Side-chain changes in an antibody Fv directed at a phage protein

The surface that the binder covered was a patch of strands and loops on a phage protein, where prolines and other nonpolar residues lay among charged side chains. All structures were computed, and each shift in binding was a prediction that no measurement confirmed.

Target sequence: MFLKQSRLKPYPMRRFEKTVTEEGVVKEGYAKEAETVRLELWPASSKLQSEMYGERVNDILNANANKSATIKVKDGVCIDSPTEVTHRVISKKVYTYHQVLELERVRATRGR

Starting design: VH: QVQLQQSGPGLVKPSGTLSLTCAVSGASISGNYWWSWVRQSPGRGLEWIGGILGESFRNYSPSLKSRVTMSVDQPKNQFSLHLTSVTAADTAVYYCARWDDNSAYWGQGTLVTVSS VL: DIQLTQSPSSLSVSVGDRVTITCRASQANFRALAWYQQKPGKAPKLLLYAVDRLASGVPSRFSGSGSGTDFTLTISSLQPEDFATYYCQHYVFDSFFGGGTKVEIK

Structure prediction before any mutation:
Amino acid sequence: MFLKQSRLKPYPMRRFEKTVTEEGVVKEGYAKEAETVRLELWPASSKLQSEMYGERVNDILNANANKSATIKVKDGVCIDSPTEVTHRVISKKVYTYHQVLELERVRATRGR
Amino acid sequence: QVQLQQSGPGLVKPSGTLSLTCAVSGASISGNYWWSWVRQSPGRGLEWIGGILGESFRNYSPSLKSRVTMSVDQPKNQFSLHLTSVTAADTAVYYCARWDDNSAYWGQGTLVTVSS
Amino acid sequence: DIQLTQSPSSLSVSVGDRVTITCRASQANFRALAWYQQKPGKAPKLLLYAVDRLASGVPSRFSGSGSGTDFTLTISSLQPEDFATYYCQHYVFDSFFGGGTKVEIK
């Protein structure tokens, strides 16, 4: 089923990056430059998601994206902040005309 | 200290293009900040026009996106708003702003009047 | 599109009063809600972001709360400098402002 494009809203996305230092240490982080990903978001609330995640389900968002979207598992998305990654892609399922993602909150929007 | 200084004409003819520039001092425009334009008309309150994050992220108000472009001039440390096909409904005080989570900096505001 | 409805549209209050302003969203908000203060002739000033986080330099008498579609700005003890118009804003899905709440001297 094709997604209704008017339901997709733009969000800043930062690509997950894994680099190896000259000393051989693996460094993980997000790209400095934000890209655009267009998503339709809604809270996780399914019976299966509640069983899978337990209390963490309250930190899970579902996302619809066009099949052509380049977003991948581990990529970061700015949802609760316009400048900081607040959610990480933890799963991705690709269908004929679209894809569905799960995003988990990785930073409390209010660290102390 | 970060300062945002606005410039641009305060009078635009109907069907013309509204063009405003925001010059930034005390910080680099290439930083990880939300650069935006907001307007306020009498009796309507505040209206967000659009925003820029970094090189590639842009988001514009749905009601204005067909007429709006925003651009960055890194050498001049400036960002700009262009709104085409203006009507009297576009008469407002226009503000540029920077937001970085817990702080916001605003330009001084520019009244732009659309009139013949 | 998301509509934000602020209530009340205006308040007449005295210094020292507890002030409560509400903002209702037409759709769920994912905690991307901010509050602004604006005085005549001046640009808006950010008070709160992410529902309940104080912006830099904002006094602790300002607080925010809420979830889902209902959000509140509270001023615990109004000071003379707090007479102003207050706006809510959401910045998920598209950015929209509420219509404003004018807080004026009784």

The prefixes H: and L: mark the binder's heavy and light chains, each numbered sequentially, and residues without a prefix belong to the target. At the start, CDR-H2 covered P10 to P12, E33 and T36, while H:W34, L:Y91 and L:V92 met the loop running from I79 to E84. L:F30 lay against L41, P43 and L61, and L:D94 formed a salt bridge with K9.

In the first trial, incorporating L:A50→L was predicted to reduce affinity. The alanine, in CDR-L2, had no steady contact with the target, and the leucine variant could not be placed reliably. The contacts therefore offered no explanation, and the starting design remained the running best.

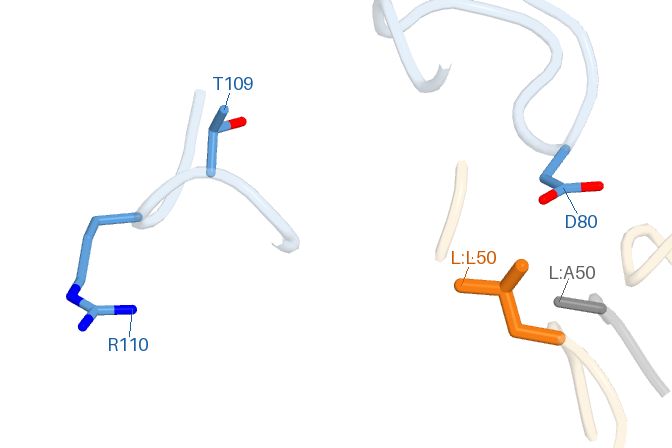
L:A50→L is shown near target D80, T109 and R110, with the old side chain gray, the new one orange and target residues blue, as in every close-up. These views use one predicted model apiece and draw its polar contacts as dashes; the description keeps to bonds found in a majority of the models.

Relative to the running best, L:V92→F was predicted to bind worse. This CDR-L3 valine had rested against I79, whereas the position of the phenylalanine variant was uncertain. A large ring may not have fitted where a short, branched side chain had, and the valine stayed.

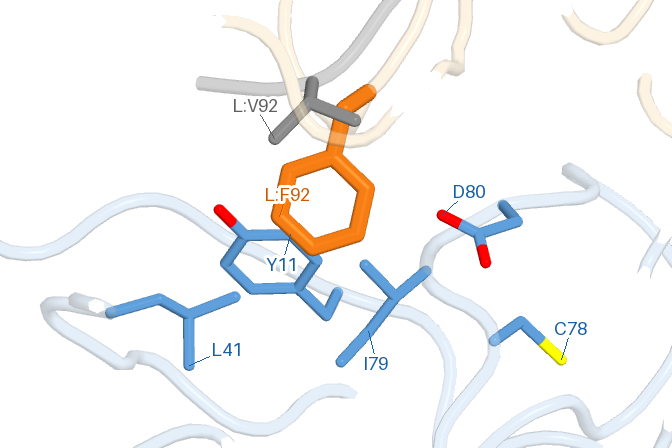
L:V92→F is laid onto the earlier design's pose, with target Y11, L41, C78, I79 and D80.

H:L53→F and L:R53→Y were evaluated together, and the computed effect on binding was unfavorable. The leucine, in CDR-H2, had touched P12, and the arginine, in CDR-L2, had lain near the like charges of R110 and R112. No dependable binding geometry emerged, and the loss could not be assigned to either change. Neither was kept.

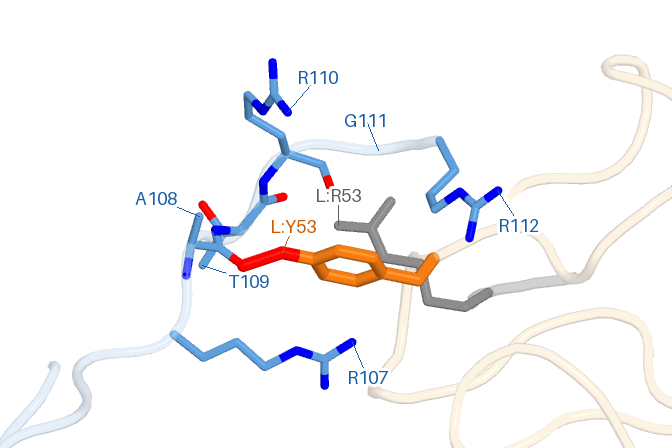
L:R53→Y is shown beside target residues R107 to R112.

For the binder carrying L:R53→F alone, predicted association was disfavored relative to the running best. Removing a positive charge near R110 and R112 might have relieved repulsion, but the variant found no clear placement. Any such relief was apparently insufficient with an aromatic replacement, and the arginine remained.

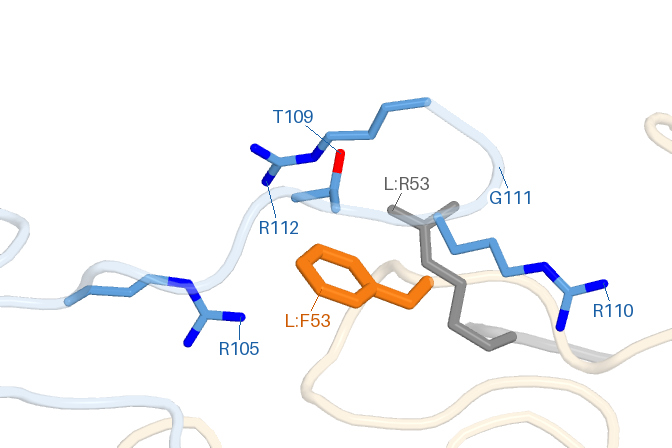
L:R53→F is shown with target R105 and T109 to R112.

Incorporating H:W34→Y was expected to boost affinity. Both the old and the new CDR-H1 side chain lay against P82, as aromatic faces often do with proline rings. The smaller tyrosine may have fitted more comfortably, although the unchanged contact did not reveal why. This variant became the running best.

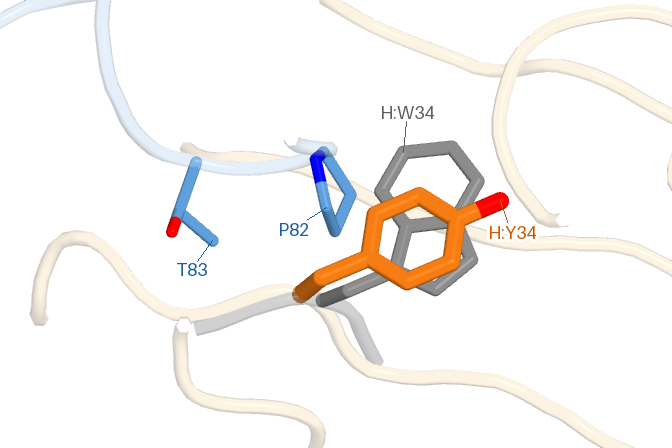
H:W34→Y is shown beside target P82 and T83.

With L:F30→Q, the binder was predicted to bind about as well as the running best. In that design's model, the CDR-L1 phenylalanine only grazed L41, and the glutamine made similarly slight contact with D80. Trading one marginal contact for another seemed to matter little, and the change was not carried forward.

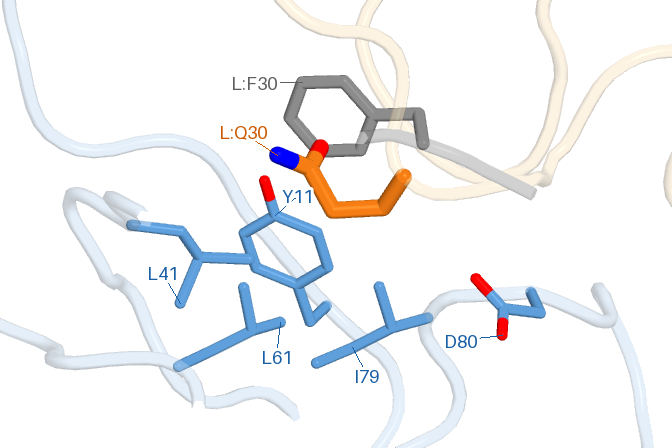
L:F30→Q is shown with target Y11, L41, L61, I79 and D80.

When H:L53→P was evaluated, the prediction was strongly unfavorable. The leucine had been nestled among P12, A34 and T83, and the proline variant could not be positioned with any certainty. Proline has less reach and constrains the backbone, so it may have both vacated this site and distorted CDR-H2. The leucine was retained.

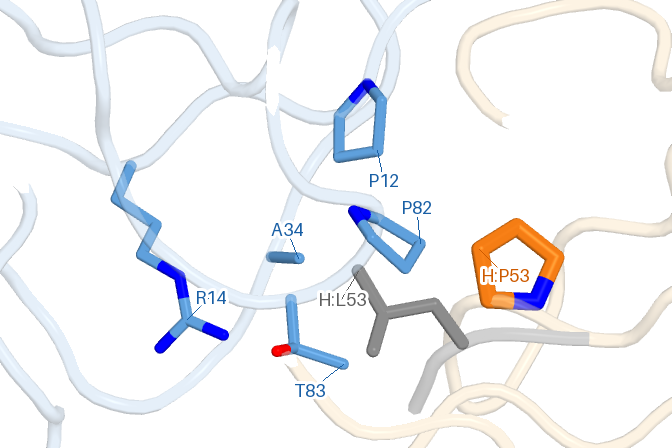
H:L53→P is laid onto the earlier design's pose, with target P12, R14, A34, P82 and T83.

For the binder carrying H:E55→K, modelled association was on par with the running best. The CDR-H2 glutamate had only brushed E33, while the lysine lay along it and formed a backbone hydrogen bond to it. A positive charge should suit an acidic neighbor, but no salt bridge appeared, and a backbone bond needs no particular side chain. The glutamate stayed.

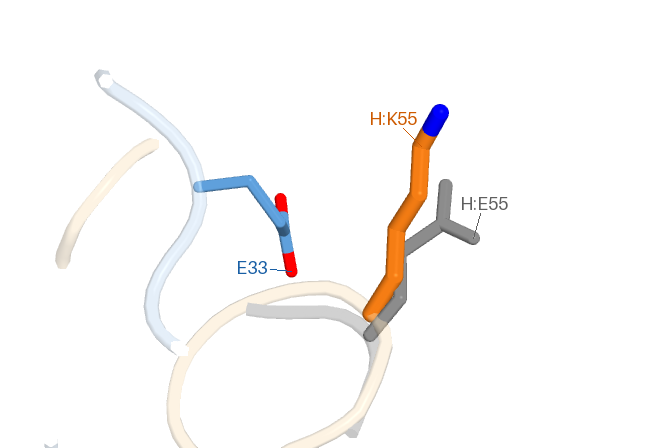
H:E55→K is shown beside target E33.

Incorporating L:A50→L, this time alongside H:Y34, was predicted to raise affinity. Where the alanine had no steady partner, the leucine lightly touched D80 and R112. Elsewhere, L:F93 gained contact with P12, C78 and P82, while H:W99 lost P82 and L:V92 lost Y11. The benefit may have come from this resettling more than from the leucine's own contacts. The contrast with the first trial suggested that the effect depended on the surrounding design, and the variant became the running best.

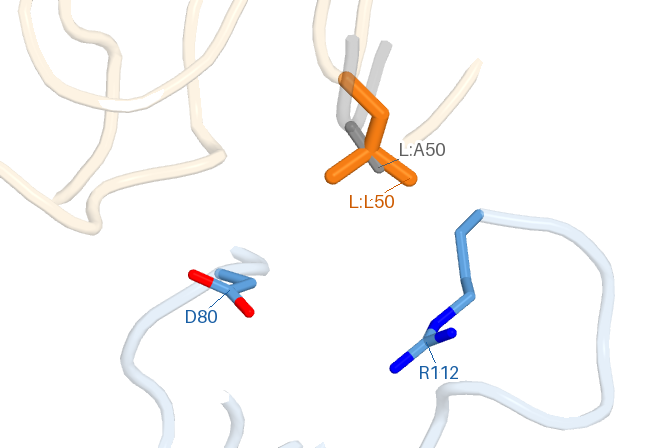
L:A50→L is shown with target D80 and R112.

Compared with that design, L:R53→D was expected to bind about the same. The arginine had skimmed R110 and G111, and the aspartate held no lasting contact despite its complementary charge. L:L50 settled against D80, and L:F93 moved from P12, C78 and P82 to K9. These shifts brought no evident net benefit, and the change was set aside.

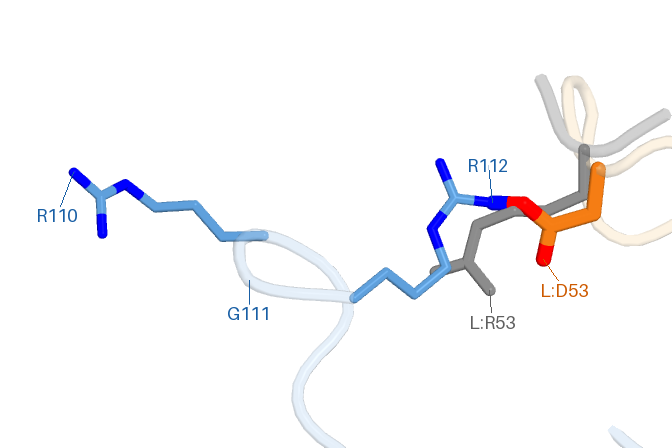
L:R53→D is shown near target R110, G111 and R112.

L:R53→T was evaluated next, and its computed effect on binding was neutral. The small, polar threonine gave up the arginine's faint contacts with R110 and G111, and L:D94 no longer rested against K9. Together with the aspartate result, this suggested that charge at this position counted for little. The running best was unchanged.

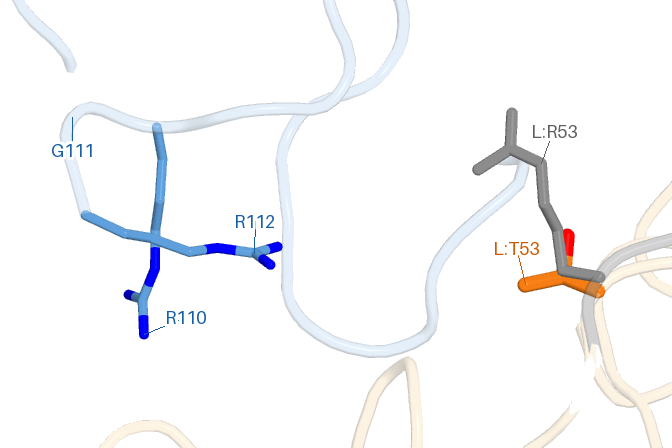
L:R53→T is shown near target R110, G111 and R112.

For the binder carrying H:F57→Y and L:R53→I, predicted association was favored over the running best. The CDR-H2 phenylalanine had covered P10, Y11, P12 and T36. The tyrosine kept P12 and T36, reached A34 and hydrogen-bonded to the backbone of P10, while the isoleucine, in place of the arginine, just brushed R110. Nearby, H:S56 traded a hydrogen bond to the A34 backbone for contact with E33, and H:N59 lost P10. H:D101 touched S81 without its former hydrogen bond, and L:F93 gained K9. The tyrosine's added hydroxyl was a plausible source of the improvement, but neither change was tested alone. Both were carried forward.

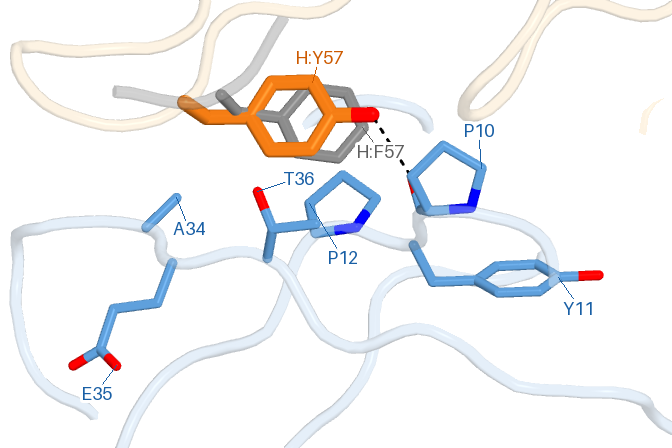
H:F57→Y is shown with target P10 to P12 and A34 to T36.

Incorporating L:D94→E was not expected to alter affinity appreciably. The CDR-L3 aspartate had made only glancing contact with P10, whereas the longer glutamate lay against it, and H:W99 regained P82. The charge was conserved and the extra reach seemed to add little, so the aspartate remained.

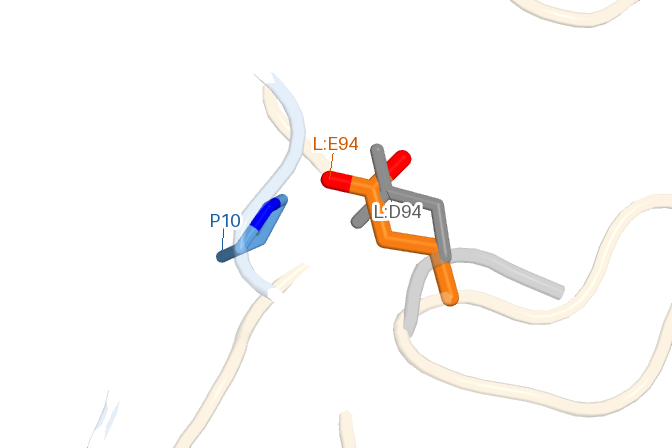
L:D94→E is shown beside target P10.

Relative to the running best, H:L53→Y was predicted to bind more weakly. The tyrosine kept the leucine's contacts with P12, A34 and T83 and added a hydrogen bond to the T83 backbone. However, H:N32 lost its hydrogen bonds to R14 and E84, and H:S56 lost its backbone bond to E33. The larger ring may have pushed these neighbors out of register, costing more than it contributed, and the leucine stayed.

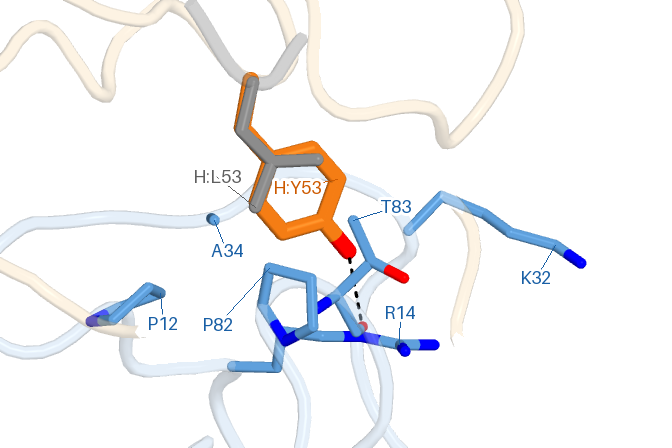
H:L53→Y is shown with target P12, R14, K32, A34, P82 and T83.

L:F93→A was evaluated for its effect on binding, and the prediction was favorable. The CDR-L3 phenylalanine had lain across K9, P10 and Y11, of which the alanine kept only Y11. H:Y57 then closed onto P10 and Y11, and H:N59 recovered P10, although H:S56 and H:D101 eased away from E33 and S81, respectively. Removing the ring may have let the heavy chain seat better on this strand. The variant became the running best.

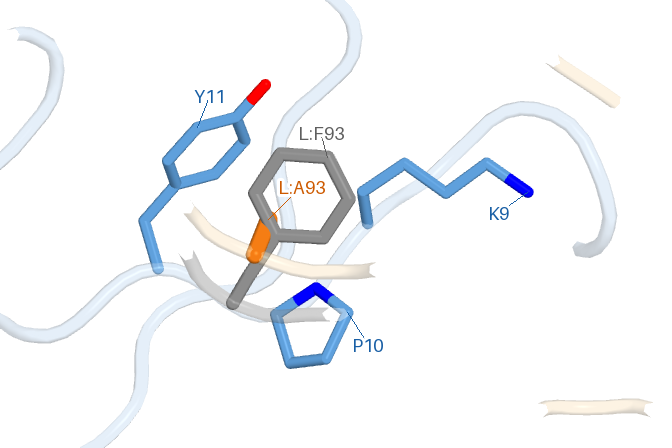
L:F93→A is shown with target K9, P10 and Y11.

That variant was the best design overall, carrying H:W34→Y, H:F57→Y, L:A50→L, L:R53→I and L:F93→A. It was predicted to bind far better than the starting design, and its interface was modelled with confidence.

Final design: VH: QVQLQQSGPGLVKPSGTLSLTCAVSGASISGNYYWSWVRQSPGRGLEWIGGILGESYRNYSPSLKSRVTMSVDQPKNQFSLHLTSVTAADTAVYYCARWDDNSAYWGQGTLVTVSS VL: DIQLTQSPSSLSVSVGDRVTITCRASQANFRALAWYQQKPGKAPKLLLYLVDILASGVPSRFSGSGSGTDFTLTISSLQPEDFATYYCQHYVADSFFGGGTKVEIK

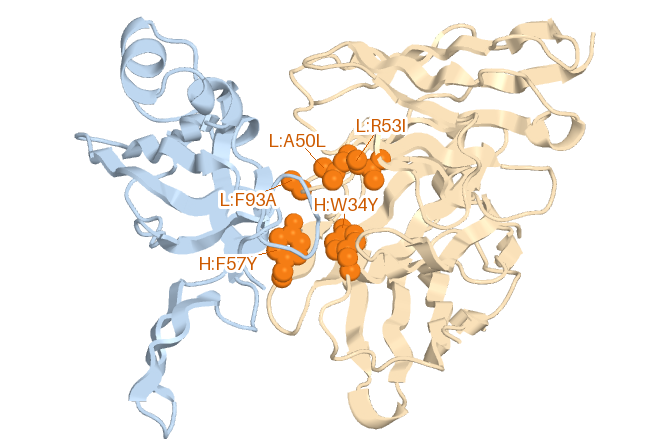
The whole final complex is shown with the target pale blue, the binder pale orange and the side chains that differ from the start as orange spheres.

Taken together, the predictions favored a binder that fitted closely around the target's prolines. P82 was met by the aromatic rings of H:Y34, H:W99 and L:Y91, with tyrosine preferred to tryptophan at H:34. The P10 to P12 strand suited a tyrosine at H:57, adopted as one of a pair of changes, with a small residue at L:93. Medium-sized aliphatic side chains were favored at H:53, among P12, A34 and T83, and at L:92, beside I79. Leucine at L:50 was predicted to help only once H:Y34 was present. Around this core, the final model placed L:F30 against L41 to P43 and L61, though glutamine had been tolerated there earlier. It also included polar links from H:N32 to R14 and E84, from H:S56 to E33 and from L:D94 to K9.

The predictions argued against proline or tyrosine at H:53 and phenylalanine at L:92 or L:53, and they gave no reward for reversing the charge at H:55 or L:53. They favored side chains that filled their own sites while leaving room for neighboring contacts to form.